# Nanobody substitutions at a helical site on a Caldilineaceae histidine kinase

A helical surface on which nonpolar side chains alternate with charged ones poses a chemical problem: a binder must cover the nonpolar patches without stripping water from charges it cannot pair. The site studied here, on a histidine kinase from unclassified Caldilineaceae (possibly a single domain of it), was of this kind, and the binder was a nanobody (VHH). All structures were predicted, and effects on binding were computed from them rather than measured.

Target sequence: MDRDQLIARKERVQREILLLQRQISSANMNPAGNSAKRQKKQIRGLEAKLERLMAEEGDLRIQIDKAPVEED

Starting nanobody: QVQLQESGGGLVQAGGSLRLSCAASGTILNLISMGWYRQAPGKEREFVAAISISGRTGYADSVKGRFTISRDNAKNTVYLQMNSLKPEDTAVYYCAVSFLFLGLGRSYRYWGQGTQVTVSS

Residues were numbered sequentially along each chain, not by an antibody scheme. Every substitution was in the binder, and each mutant was made from, and compared with, the best design so far.

## The CDR loops along the target helices

In the starting model, binder N30, I32 and L100 lay against target M54, E57 and the I17/M54 pair, respectively. In CDR2, S52 and S54 hydrogen-bonded to target D59, and R56 formed a salt bridge with it. Framework Y37 and F47, with CDR3 R109, engaged target D65.

The first mutant, N30R with S52Y, was predicted to impair binding. Binder N30 had rested on target M54, while S52 lay against target G58 and hydrogen-bonded to D59. The mutant could not be placed reliably, so its contacts were unknown. Tyrosine may have been too bulky for the serine's niche.

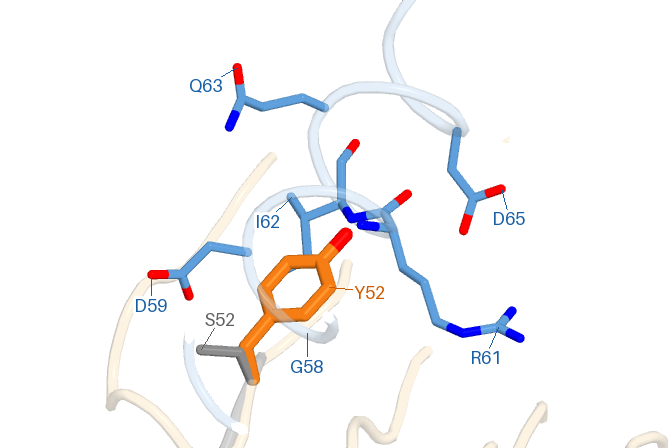
S52Y laid onto the earlier pose near target G58, D59 and I62, with the old side chain gray, the new one orange and target residues blue. Here and below, any dashes link polar atoms that lie close in one sampled model; the text goes by what most predictions agree on, which may be fewer bonds.

I53L with S98D was predicted to improve binding, and both were kept. Binder I53 had packed against target A55, whereas leucine only grazed M54 and A55. Like the serine before it, binder D98 lay against target R61. A negative charge beside that arginine plausibly helped, although no salt bridge appeared in this model.

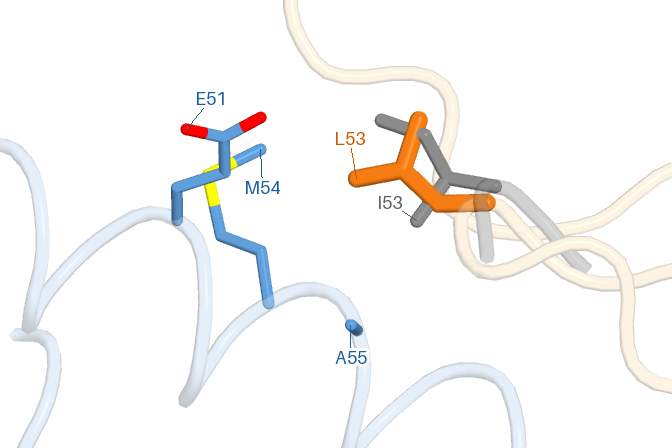
I53L with target E51, M54 and A55.

G105A with S107V was computed to be unfavorable and gave no dependable pose. Binder G105 had been in faint contact with target Q14 and L18, and S107 had hydrogen-bonded to target E57. Valine could not supply that bond, and alanine may have restricted the loop, but the two effects could not be separated.

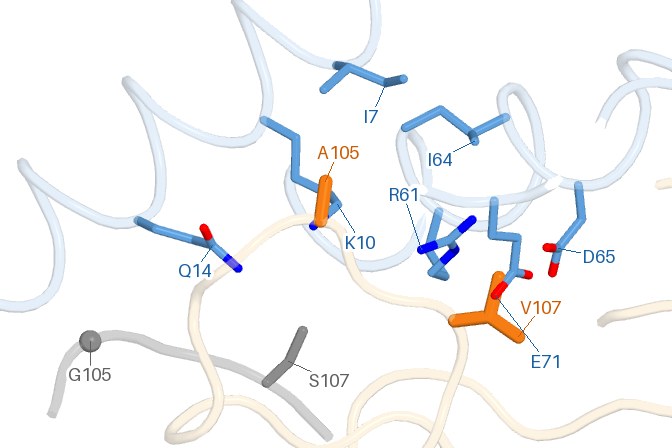
S107V and G105A laid onto the earlier pose, with target Q14, R61 and I64.

The combination of I32E and S107Q was expected to reduce affinity sharply. Binder I32 had covered target M54, E57 and G58, and S107 had bonded to E57. No reliable complex emerged, but a carboxylate at position 32 would have replaced nonpolar packing with a charge close to the target's own glutamate.

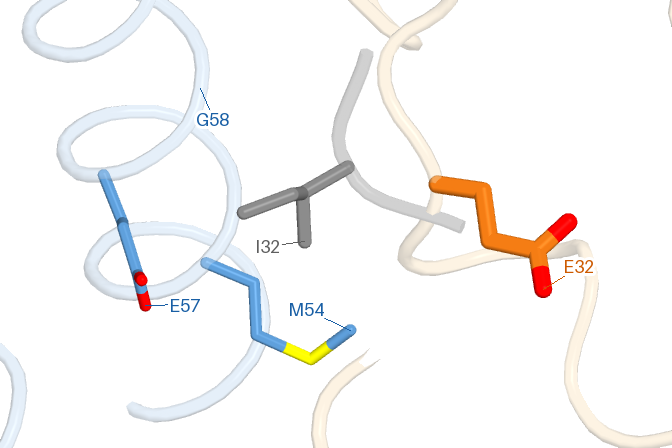
I32E laid onto the earlier pose, with target M54, E57 and G58.

S52E with S54N was predicted to be strongly deleterious, leaving the binder's placement uncertain. Both serines had hydrogen-bonded to target D59. Asparagine can still donate such a bond, but glutamate ordinarily cannot and would probably have repelled the aspartate.

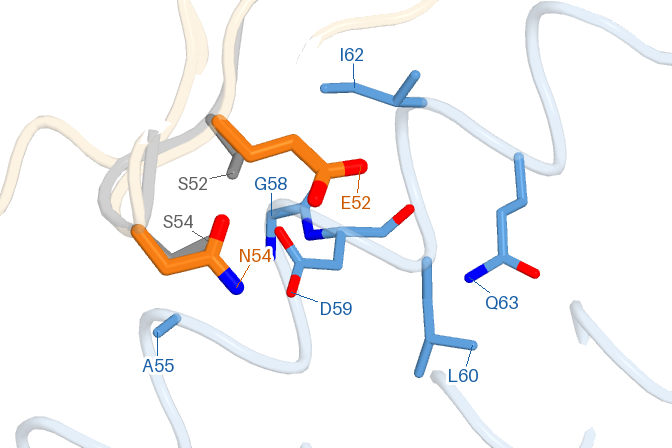
S52E and S54N laid onto the earlier pose, with target G58, D59 and I62.

Y59D with L102G was predicted to destabilize the complex. Binder Y59 had only brushed target K66, whereas L102 had packed against target Q21 and L50. Losing the leucine's nonpolar surface was a plausible cause, although the mutant yielded no trustworthy pose to confirm it.

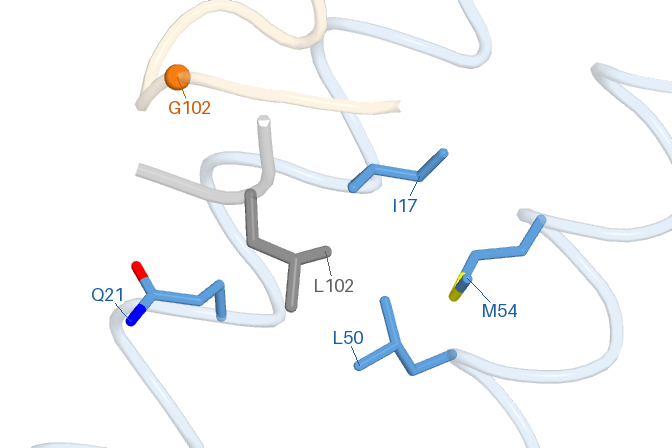
L102G laid onto the earlier pose, with target I17, Q21, L50 and M54.

## CDR2 and the surface around target D59

The triple mutant N30R, G58Y and F101G was expected to enhance affinity and became the best design so far. Binder G58 had scarcely reached target I62 and K66. Tyrosine there lay against target I62 and Q63 and hydrogen-bonded to D59, its ring and hydroxyl suiting a nonpolar patch beside an acid. Binder R30 kept the contact with target M54. F101 had lacked a steady partner, and its glycine replacement grazed target Q21.

Elsewhere, binder S33 and F47 gained contact with target I62 and the G105 backbone bonded to target Q21, while binder I32 and S52 lost some packing. The tyrosine offered the clearest explanation but was not tested alone.

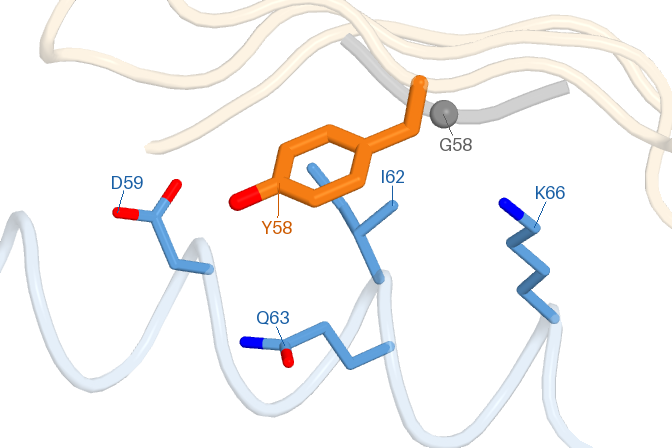
G58Y with target D59, I62, Q63 and K66.

S52Y, Y58F and G101I together were computed to be unfavorable. The binder adopted a different pose, in which neither position 52 nor 58 bonded to target D59. Binder Y52 instead met target M54 and hydrogen-bonded to E57, F58 moved from target I62 and Q63 to M54, A55 and G58, and I101 found no steady partner. The shift suggested that the original hydroxyls had helped set the binder's position along the helix.

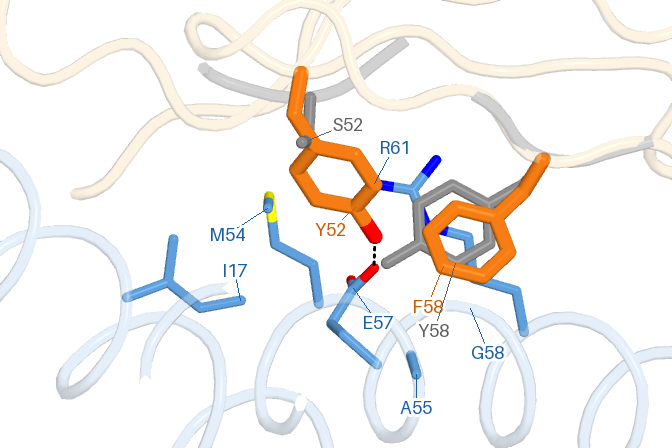
S52Y and Y58F, with the old binder laid onto the new pose, near target M54, A55, E57 and G58.

I32M with S52D was predicted to impair binding severely, and no pose could be assigned with confidence. Binder I32 had rested on target M54, and S52 had bonded to D59. Methionine preserved nonpolar character, but aspartate would have set one acid against another where a hydrogen-bond donor had been.

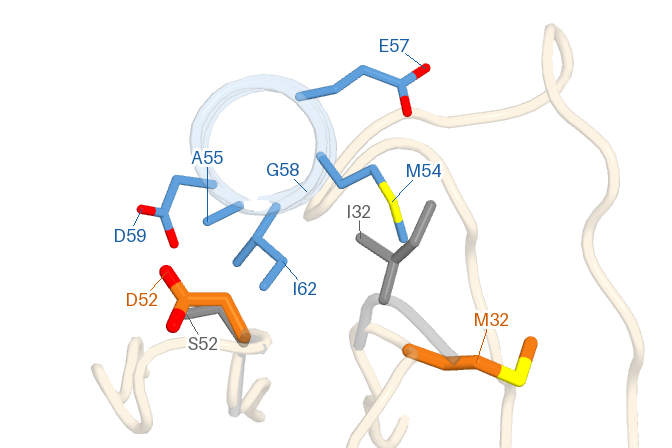
S52D and I32M laid onto the earlier pose, with target M54, E57, G58 and D59.

## CDR3 beside target Q21 and M54

G101S with G103V was predicted to be neutral and was not retained. Both glycines had lightly touched target Q21, and G103 also L18, whereas neither replacement made steady contact. Binder I32 regained target E57 and G58, and L102 met Q21, perhaps offsetting the lost bond between the binder G105 backbone and Q21.

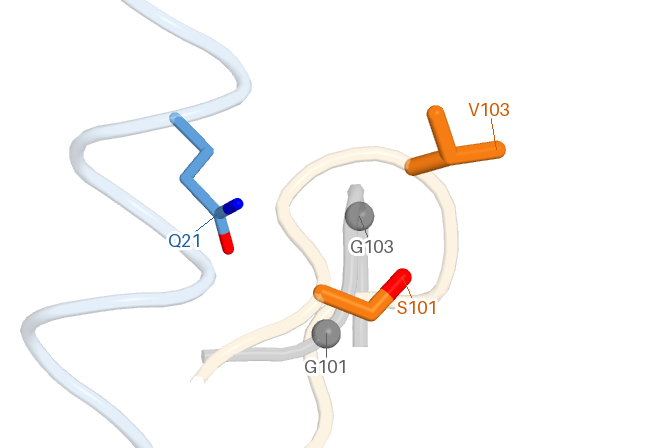
G103V and G101S with target Q21.

I51Y with G103R was predicted to stabilize the complex, and both were carried forward. Binder position 51 made only glancing contact with target I62 before and after, and R103 merely grazed target Q21, much as the glycine had. The contacts did not explain the gain.

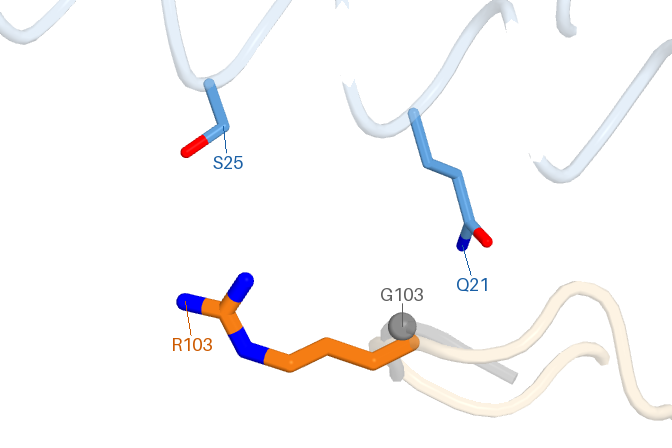
G103R with target Q21 and S25.

L100E with S107I was predicted to be beneficial and gave the new best design so far. Binder S107 had bonded to target E57 and touched R61. Isoleucine gave up the bond but spanned M54, E57 and R61, presumably using the nonpolar stems of the charged residues. The earlier valine mutant had also lacked this bond, so reach or the accompanying substitutions may have made the difference.

Binder E100 kept the leucine's contact with target M54 but not with I17. Binder L104 gained packing against target L50 and a backbone bond to Q21, and R30 shifted from target M54 to E51. Binder L53 lost contact with target M54, and D98 with R61.

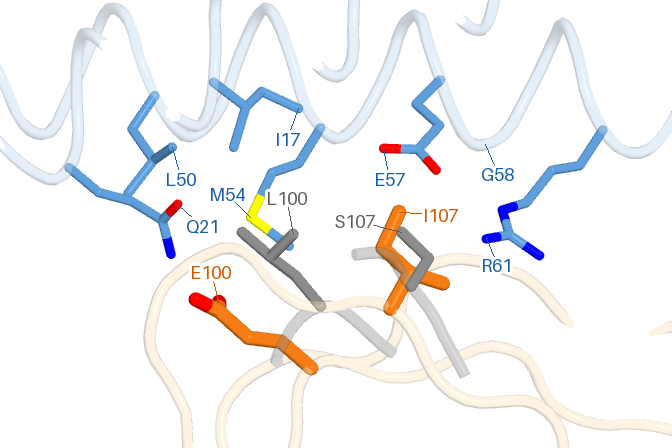
S107I and L100E with target I17, M54, E57 and R61.

I32N with E100F was expected to reduce affinity. Binder N32 exchanged packing against target M54 for a hydrogen bond to its backbone, while F100 reached target I17 and Q21 as well as M54. Binder R30 returned from target E51 to M54, and the backbone bonds from binder Y59 to target K66 and binder L104 to target Q21 disappeared. The added aromatic contact apparently did not make up for the losses.

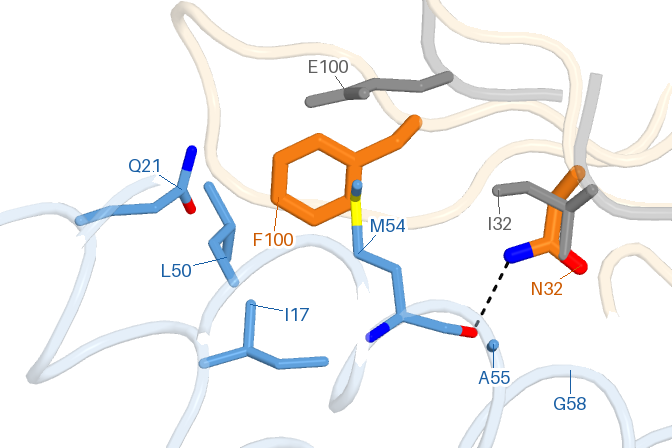
E100F and I32N with target I17, Q21, L50 and M54.

Y59E with L104N was computed to be favorable, and both were retained. Binder E59 kept the backbone bond to target K66 and brought a complementary charge to that region. Binder N104 only brushed target L18 and Q21, giving up the leucine's packing against I24 and L50 and its backbone bond to Q21. Binder R30 lay against target M54, and D98 formed a salt bridge with target R61, though binder R109 also approached that arginine. Better charge pairing may have contributed, but the earlier Y59D mutant showed that an acid at position 59 did not guarantee a gain.

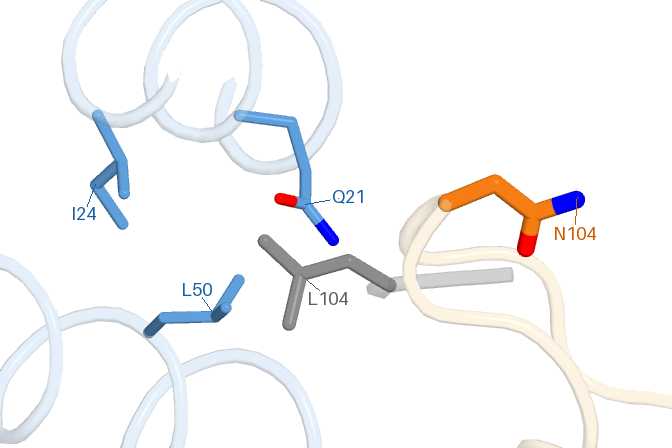
L104N with target Q21, I24 and L50.

## Binder contacts with the target M54 to Q63 stretch

R30N with Y58Q was predicted to destabilize the complex markedly. Binder R30 had lain against target M54, and Y58 had covered D59, I62 and Q63 while bonding to D59. The mutant had no reliable pose. Glutamine could offer a hydrogen bond but probably could not replace the ring's broad surface.

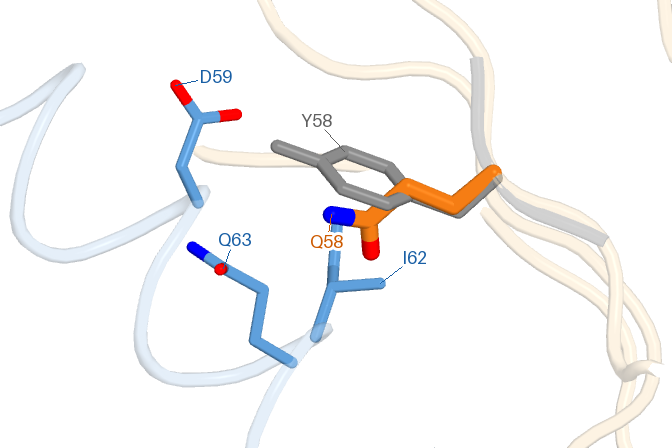
Y58Q laid onto the earlier pose, with target D59, I62 and Q63.

I32T, R56H and G105N together were predicted to be highly deleterious. Binder T32 lost the isoleucine's contact with target M54, and N105, like the glycine, touched the target only lightly. Binder H56 gained a hydrogen bond to target D59, which the arginine had by then only skirted, and S33 met target I62. However, binder I107 left target M54 and E57, and the binder E59 backbone lost target K66. Uncovering M54 probably contributed to the decline.

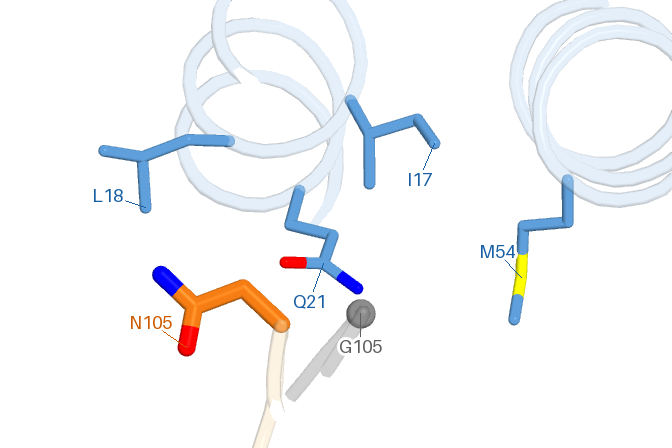
G105N with target I17, L18, Q21 and M54.

S52L with R103M was expected to reduce affinity greatly, and the complex could not be modelled with confidence. Binder R103 had only grazed target Q21 and E47, whereas S52 had bonded to D59. Leucine would have placed a larger, nonpolar group against that carboxylate, making it the likelier cause.

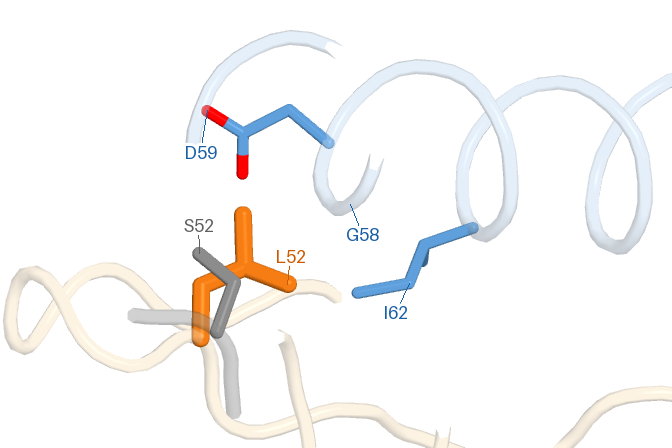
S52L laid onto the earlier pose, with target G58, D59 and I62.

## The interface as a whole

The best design overall was the one reached with Y59E and L104N, which also carried N30R, I51Y, I53L, G58Y, S98D, L100E, F101G, G103R and S107I. Its interface was modelled with confidence, and it was predicted to bind far better than the starting nanobody.

Final nanobody: QVQLQESGGGLVQAGGSLRLSCAASGTILRLISMGWYRQAPGKEREFVAAYSLSGRTYEADSVKGRFTISRDNAKNTVYLQMNSLKPEDTAVYYCAVDFEGLRNGRIYRYWGQGTQVTVSS

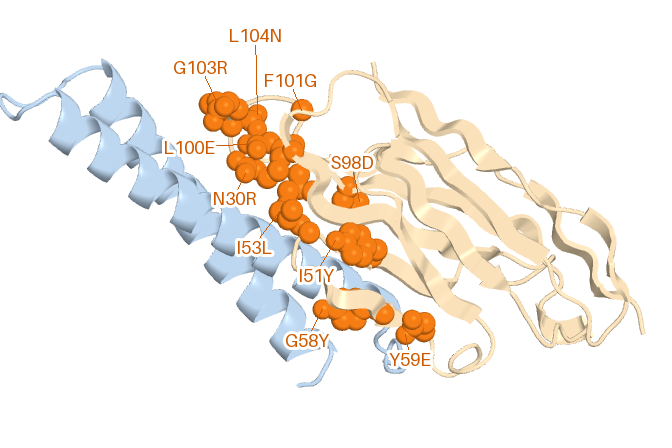
The final complex, with the target pale blue, the binder pale orange and side chains that differ from the start as orange spheres.

Substitutions were always made in groups, so preferences at single positions remained inferences. The predictions favored small hydroxyl donors at binder positions 52 and 54 facing target D59, joined by a tyrosine at 58 that also covered target I62 and Q63. Around target M54 they favored isoleucine at binder 32 and 107, flanked by R30 and E100. Target R61 was paired with an acid at binder 98, while binder Y37, F47 and R109 held target D65, and F47 and the E59 backbone met target K66. Binder positions 101 and 103 made little direct contact and appeared more tolerant.

The predictions argued against bulky or acidic residues at binder 52, against replacing I32, especially with a polar residue, and against removing the ring or hydroxyl of Y58. They favored designs that kept target M54 and I62 covered while supplying D59 with hydrogen-bond donors.